# Designing a minibinder for NADPH-dependent FMN reductase

The target is NADPH-dependent FMN reductase.

Target sequence: MGSKTLVLGISGSPRKDGNTDVAVKKVLEIISRLRDVETVFIRVADFNIKHCRGCRECMRIGECAIRDDDFNLILEKLMEADMIVVGAPVFWSSPPGVMKDFIDRTHGFYTDPKRLLGKKVGIISVAADSGFESHEEILSWMRIYGAEIVGKVRIYAREKGEILQKPEEMAKLERFARLLAENLQ

Starting binder sequence: QSADSAGLMAPEGARGNPEVLRLLLSILRRRRRRARERARSPDPAERRRARRDIAIYERNIRRTRRLLRE

Here is the predicted structure of the unmutated complex.
Amino acid sequence: MGSKTLVLGISGSPRKDGNTDVAVKKVLEIISRLRDVETVFIRVADFNIKHCRGCRECMRIGECAIRDDDFNLILEKLMEADMIVVGAPVFWSSPPGVMKDFIDRTHGFYTDPKRLLGKKVGIISVAADSGFESHEEILSWMRIYGAEIVGKVRIYAREKGEILQKPEEMAKLERFARLLAENLQ
Amino acid sequence: QSADSAGLMAPEGARGNPEVLRLLLSILRRRRRRARERARSPDPAERRRARRDIAIYERNIRRTRRLLRE
Repeated sequence: MGSKTLVLGISGSPRKDGNTDVAVKKVLEIISRLRDVETVFIRVADFNIKHCRGCRECMRIGECAIRDDDFNLILEKLMEADMIVVGAPVFWSSPPGVMKDFIDRTHGFYTDPKRLLGKKVGIISVAADSGFESHEEILSWMRIYGAEIVGKVRIYAREKGEILQKPEEMAKLERFARLLAENLQ
Repeated sequence: QSADSAGLMAPEGARGNPEVLRLLLSILRRRRRRARERARSPDPAERRRARRDIAIYERNIRRTRRLLRE
């Protein structure tokens, strides 16, 4: 067997250690308990990701032309991953701007829309009460590049750390992680 | 596009950001693990290339670890 299976957790939260970070990390922890995998967690806001400038150079060369920030480092790990667990809070029915900047910067993958074929994606949406449908659609963007969305979970939480006080939401994360682990085989 | 295995190094601005350095270290260690497996290939040319790659990754891992301690 070659390299160990890699599960990459990506949090789009602008807030360190918020509910989304907790949720993504919990899912990674459970998966690693159930399967012999490597896990890596990143929070996009910890990295310098410049916004897309709309230049469309990526459509000519197959990758984003902006190279003087941290985007390509994250992209390298994403390309290594067999499964990506992507989570973000719902800000106005969508992920926060910092996460959307990362999503936009992947546009060059469209030059080969099967570039992510074989990769599996699990989606975690965290909201106080609503906005999940559009949020899930936006966080499904890797499907356009050939990835498979194998599950989505909706987590209700508002204040920082609130999810830790909600055993029913934590149980949803457990069931979700088990579903993702079953899809690694 | 990006450089080969020898070109993946921390940007100079990364020394103040431990998350960037940790991610880079994760990438380097996985590349080294893959190179170590290639070093067991039945193909002698592949073994030679793999051993060269291991040396590069190990140097870059040491540099990255040093930056993390600073």

Every structure and binding outcome here is a computed prediction, with no measured affinity behind it.

## Trial 1: E19L/L23V/R33A

What happens when E19L/L23V/R33A alters the binder's first helix?

Result: Predicted affinity falls sharply, and the starting binder remains the working design. The variant has no reliable modelled placement. Originally, Leu23 nestles among the target's Ile42, Phe47, Leu73, Ile74 and Lys77, while Glu19 lies against target Asp46 and Arg33 forms a salt bridge with target Glu38. The shorter valine may underfill Leu23's mostly hydrophobic pocket, though any of the changes could contribute.

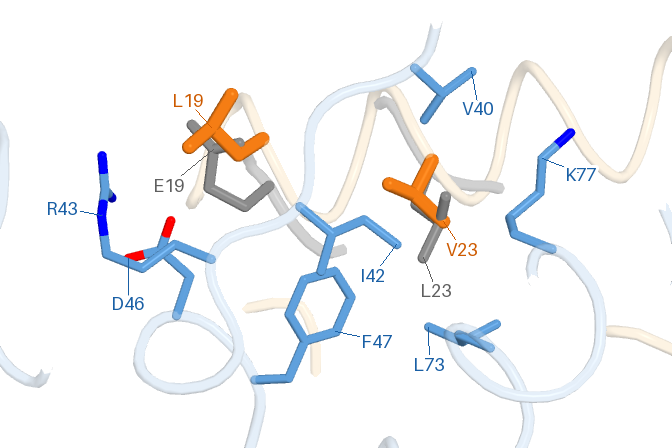
L23V and E19L near target Ile42, Asp46, Phe47 and Leu73, with old side chains gray, new ones orange and target residues blue. These views use one predicted model apiece and draw its polar contacts as dashes; the text goes by what most predictions agree on, which may be fewer bonds.

## Trial 2: L23T/R31N

How does the same helix respond to the small polar side chains of L23T/R31N?

Result: Predicted binding is much weaker, and neither change is kept. Again the model cannot place the binder with confidence. Threonine would bring a hydroxyl and less bulk to Leu23's pocket, and neutral asparagine cannot reproduce Arg31's salt bridge with target Glu76. Either loss could matter.

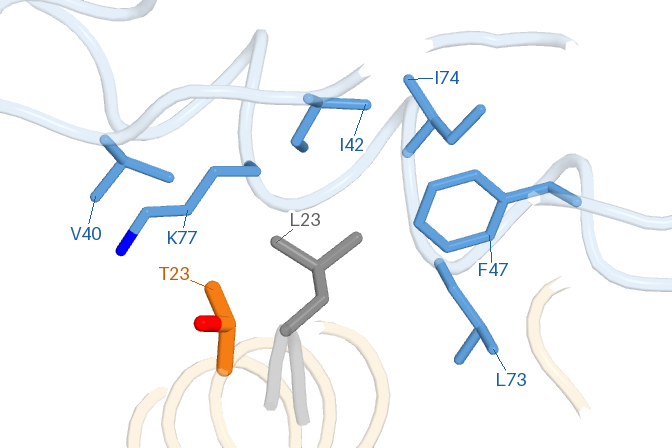
L23T beside target Ile42, Phe47, Leu73, Ile74 and Lys77.

## Trial 3: S26V/R34L

What if S26V/R34L makes the first helix more hydrophobic?

Result: Predicted affinity is about the same, so the working design stands. Ser26 hydrogen-bonds to target Lys77, whereas valine rests against it, perhaps a fair exchange given lysine's long hydrocarbon stem. Arg34 only grazes target Ser3 and Glu80, and leucine makes no lasting contact. Binder Leu24 also loses target Leu73, and binder Arg30 loses target Lys4 and Leu6, at no evident net cost.

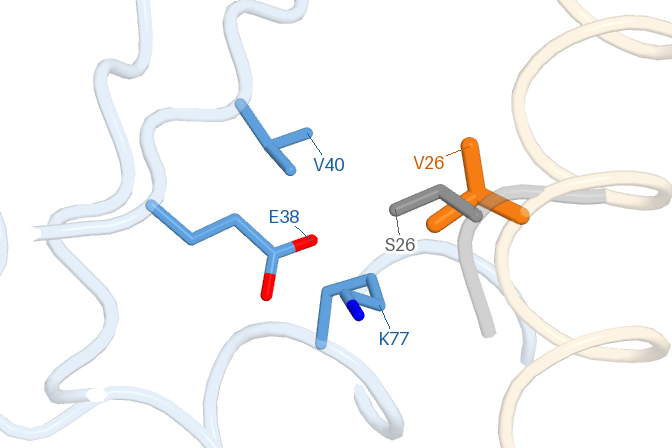
S26V beside target Glu38, Val40 and Lys77.

## Trial 4: R30F/R34S

What follows when R30F/R34S takes positive charge off this helix?

Result: Predicted binding is essentially unchanged, and the pair is set aside. Arg30 forms salt bridges with target Glu38 and Glu80, hydrogen-bonds to the Lys4 backbone and touches Leu6. Phenylalanine keeps only packing against Glu80, and Ser34 has no stable contact. Binder Ser26 gains a backbone hydrogen bond to target Lys77, while Leu24 loses target Leu73. Arg30's elaborate network appears replaceable, perhaps because exposed charges are nearly as well satisfied by water.

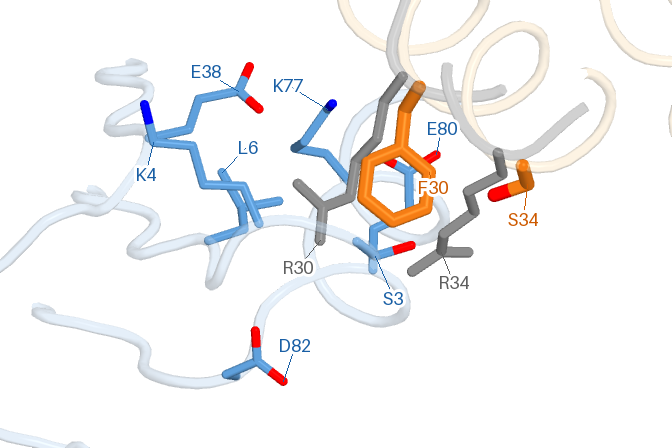
R30F and R34S near target Ser3, Lys4, Leu6, Glu38 and Glu80.

## Trial 5: R34K

Does R34K, which swaps one positive side chain for another, make a difference?

Result: Predicted affinity holds steady, and Arg34 stays. Arginine brushes target Ser3 and Glu80, and lysine brushes only Ser3. Together with the leucine and serine variants, this suggests a tolerant position at the rim of the interface.

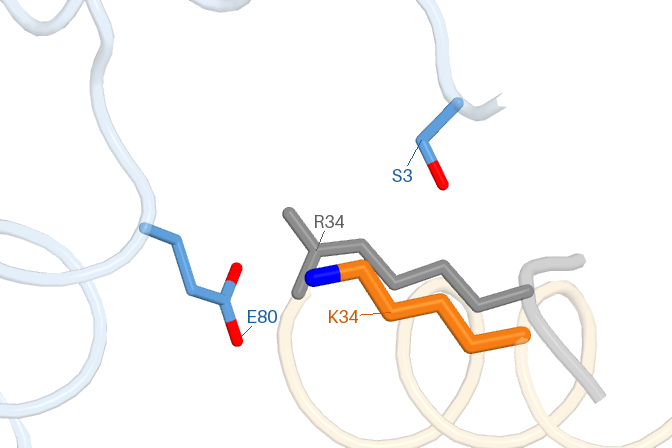
R34K near target Ser3 and Glu80.

## Trial 6: G13Q

What does G13Q do in the loop before the binder's first helix?

Result: Predicted affinity rises, and G13Q enters the working design. Neither glycine nor glutamine makes a persistent contact with the target, so contacts do not explain the gain. Replacing flexible glycine may restrain the loop, but that is conjecture.

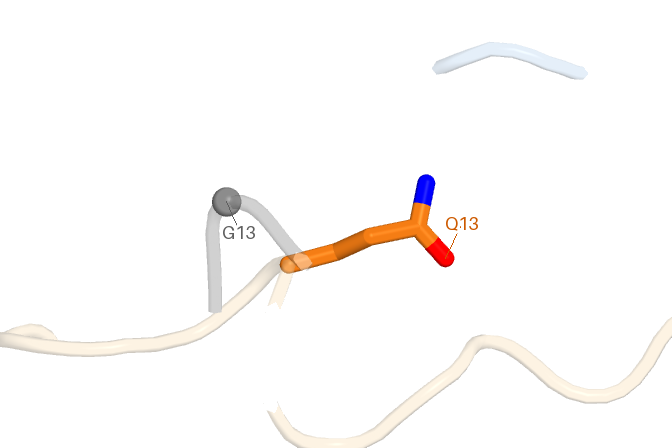
G13Q, with no target residue near enough to be drawn.

## Trial 7: A6K/E19P/R30H

How does the binder fare with A6K/E19P/R30H, spread across that loop and the first helix?

Result: It is predicted to bind more tightly, and all three changes are carried forward. Glu19 holds a negative charge close to target Asp46. Proline keeps the packing without the repulsion, and its ring is readily accommodated near the start of a helix.

His30 gives up arginine's salt bridges and, like phenylalanine, simply lies against target Glu80. Again Ser26 gains a backbone hydrogen bond to target Lys77 and Leu24 loses target Leu73. Position 6 has no steady contact before or after. Relief of repulsion is a plausible explanation, but no change is tested alone.

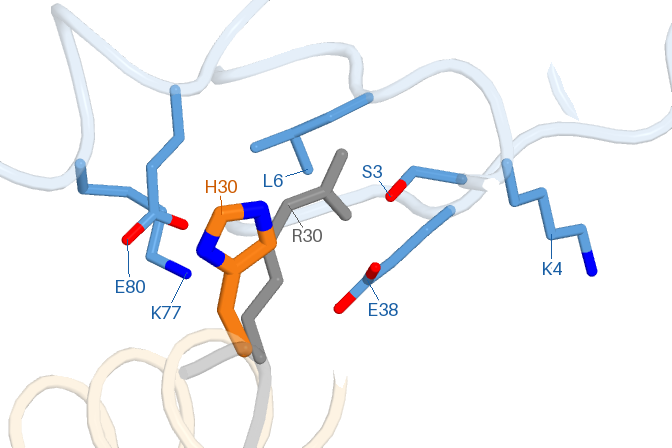
R30H near target Lys4, Leu6, Glu38 and Glu80.

## Trial 8: L8V/R31Y

What comes of L8V/R31Y, which shortens a loop side chain and adds an aromatic ring to the first helix?

Result: Predicted binding is far weaker, and the working design is retained. Arg31's salt bridge with target Glu76 becomes a hydrogen bond from neutral tyrosine. Leu8 lightly touches target Leu73 and Glu76, and valine reaches only Leu73. Since that loop contact is marginal, the lost charge pairing seems the likelier cause.

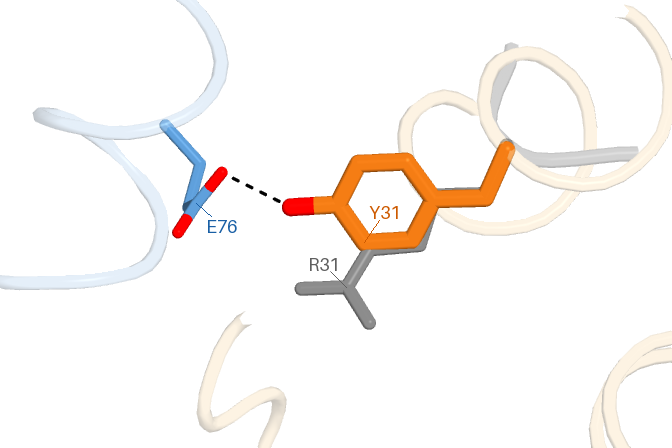
R31Y beside target Glu76.

## Trial 9: N17R/I27V

What is the effect of N17R/I27V, adding charge just before the first helix and trimming a side chain within it?

Result: Predicted binding is stronger, and both changes join the working design. Asn17 hydrogen-bonds to the backbone of target Asp46, whereas the longer, positive arginine forms a salt bridge with Asp70. Val27 retains isoleucine's packing on target Leu73 and Glu76 and restores an earlier contact with Lys77. Binder Met9 now meets target Asp70, and Leu24 regains target Leu73. Better charge pairing, a snugger fit or both may be responsible.

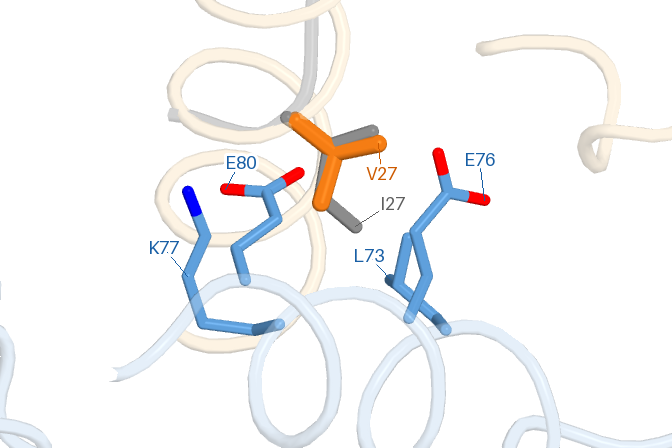
I27V beside target Leu73, Glu76, Lys77 and Glu80.

## Trial 10: A3P/S26N

Where does A3P/S26N lead, with proline near the binder's N-terminus and a larger polar residue in the first helix?

Result: Predicted affinity falls, so both are dropped. Position 3 has no sustained contact either way. Asn26 hydrogen-bonds to target Glu38 and Lys77, but Ser26's backbone bond to Lys77 disappears, as does Val27's packing there. Binder His30 gains a hydrogen bond to target Glu38, and Arg34 gains salt bridges with target Glu76 and Glu80. Added polar contacts thus need not improve a prediction.

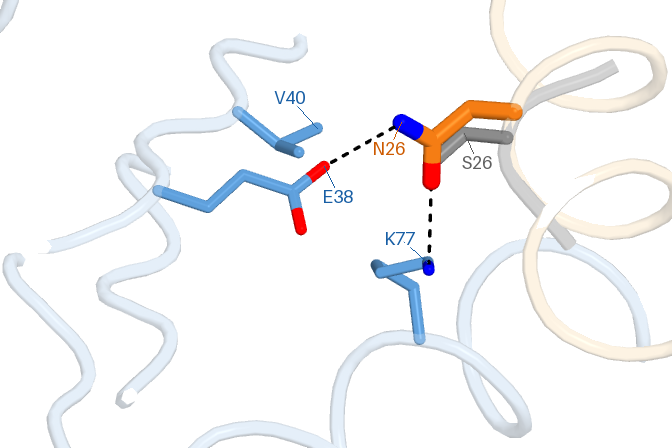
S26N beside target Glu38, Val40 and Lys77.

## Trial 11: L8I/R22E/S26N

What about L8I/R22E/S26N, which includes a charge reversal on the first helix?

Result: The variant is predicted to bind much more weakly and is discarded. Ile8 skims target Leu73 and Glu76 as leucine does. Asn26 again bonds to target Glu38 and Lys77, with the same losses of the backbone bond and Val27 packing at Lys77. Neither Arg22 nor Glu22 holds a contact, so contacts leave the size of the drop unexplained. Added negative charge may be unwelcome near this acidic surface.

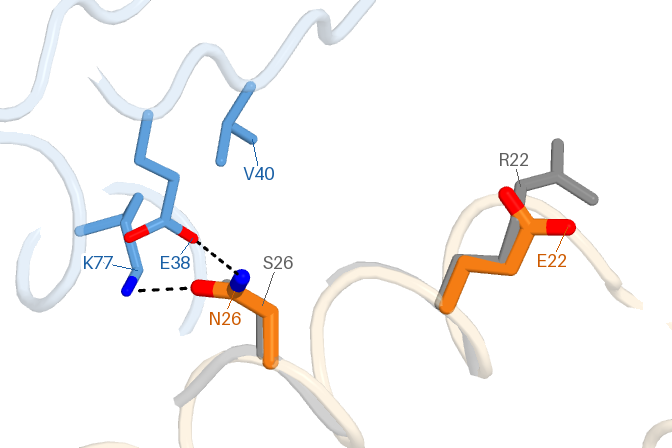
S26N and R22E, with target Glu38, Val40 and Lys77.

## Trial 12: V27D

What happens with V27D alone, placing an acid in the first helix?

Result: Predicted affinity falls steeply, and Val27 is kept. No dependable bound arrangement emerges. Valine sits against target Leu73, Glu76 and Lys77, a site that also accepts isoleucine. Aspartate would replace that nonpolar surface with a partly buried charge beside Glu76, a penalty that Lys77 apparently cannot offset.

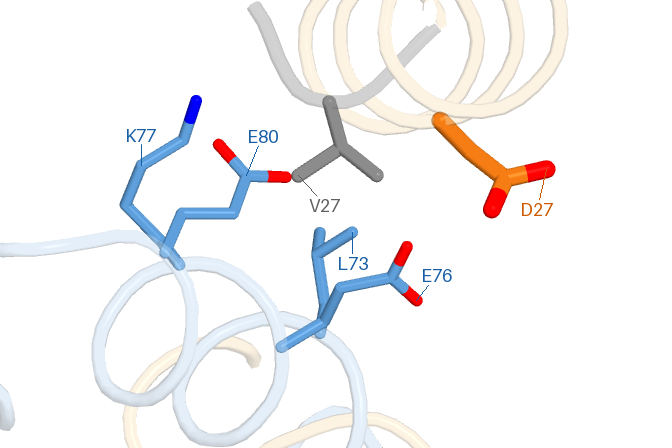
V27D superimposed on the working design's pose, beside target Leu73, Glu76, Lys77 and Glu80.

## Trial 13: P19I/R31Y

How does the first helix take P19I/R31Y?

Result: Predicted binding is much weaker, and neither change goes forward. Ile19 keeps proline's contact with target Asp46 and adds Phe47, while Ser26 loses its backbone bond to target Lys77. Tyr31 again reduces the salt bridge with target Glu76 to a hydrogen bond. Its presence in this drop and in Trial 8 strengthens the case for arginine, although R31Y is never isolated.

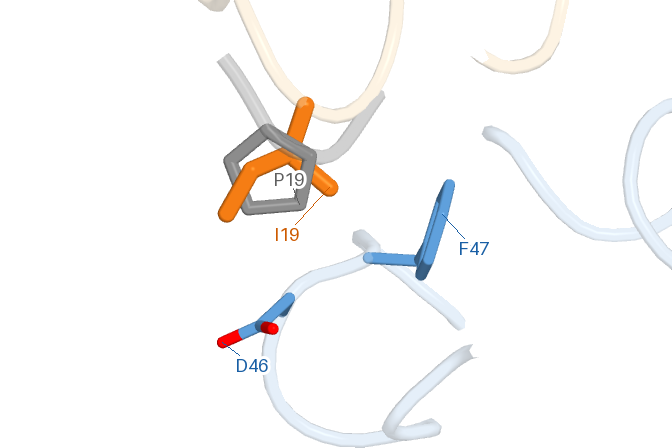
P19I beside target Asp46 and Phe47.

## Trial 14: R17K/S26N/R63A

What does R17K/S26N/R63A do, reaching across the loop and both helices?

Result: Predicted affinity falls heavily, leaving the working design as it is. The modelled placement is too uncertain to show new contacts. Lysine might pair less well than Arg17 with target Asp70, and Ser26's bonds to target Lys77 may be disturbed. Arg63, in the second helix, has no steady target contact but might support the fold. These possibilities cannot be separated.

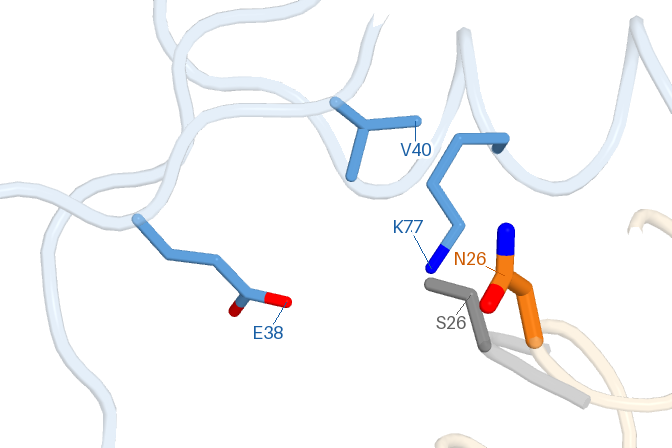
S26N superimposed on the working design's pose, near target Glu38, Val40 and Lys77.

## Trial 15: A10L/S26N

What happens when A10L/S26N pairs the same asparagine with a larger loop residue?

Result: Predicted affinity is roughly unchanged, and the pair is not adopted. Position 10 has no lasting contact in either form. The gains and losses around Asn26, Val27, His30 and Arg34 repeat those of Trial 10, and Met9 also loses target Asp70. Asn26 is therefore tolerable in some settings, and cannot simply be blamed for the earlier drops.

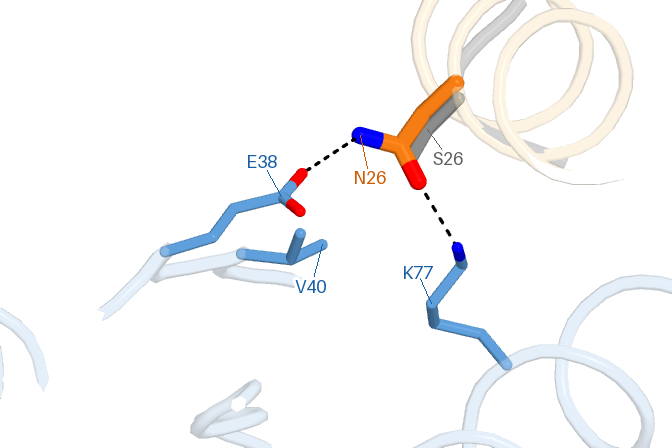
S26N with target Glu38, Val40 and Lys77.

## What this target wants from a binder

The best design comes from Trial 9 and carries A6K/G13Q/N17R/E19P/I27V/R30H. It is predicted to bind far more tightly than the starting binder, with a confidently modelled interface.

Final binder sequence: QSADSKGLMAPEQARGRPPVLRLLLSVLRHRRRRARERARSPDPAERRRARRDIAIYERNIRRTRRLLRE

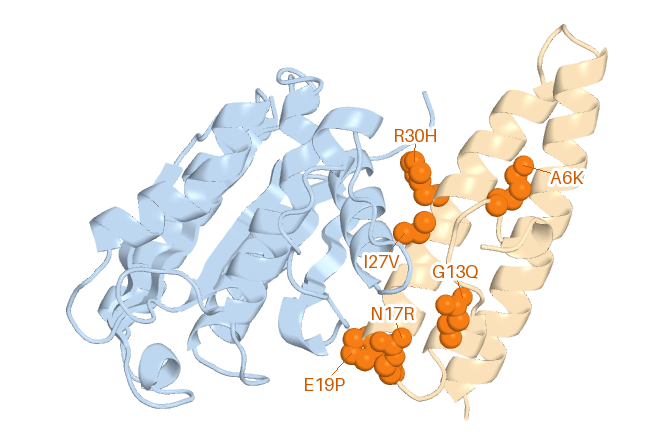
The whole final complex, with the target pale blue, the binder pale orange and side chains that differ from the start as orange spheres.

The predictions favor a helix with a hydrophobic center. Leu23 fills the pocket formed by target Ile42, Phe47, Leu73, Ile74 and Lys77. Beside it, Val20 covers target Phe47, Leu24 meets Leu73, and Val27 fits against Leu73, Glu76 and Lys77.

Around that center, they favor arginine at binder positions 17 and 31, facing target Asp70 and Glu76, and uncharged Pro19 beside target Asp46. Ser26 suits target Lys77, though positions 26, 30 and 34 appear to allow some variety. In the loop, Met9 rests on target Asp70, and Gln13 helps without a steady contact.

The clearest thing to avoid is aspartate at position 27. Combined changes also argue, less conclusively, against shrinking Leu23, removing Arg31's charge or placing acids at positions 19 and 22.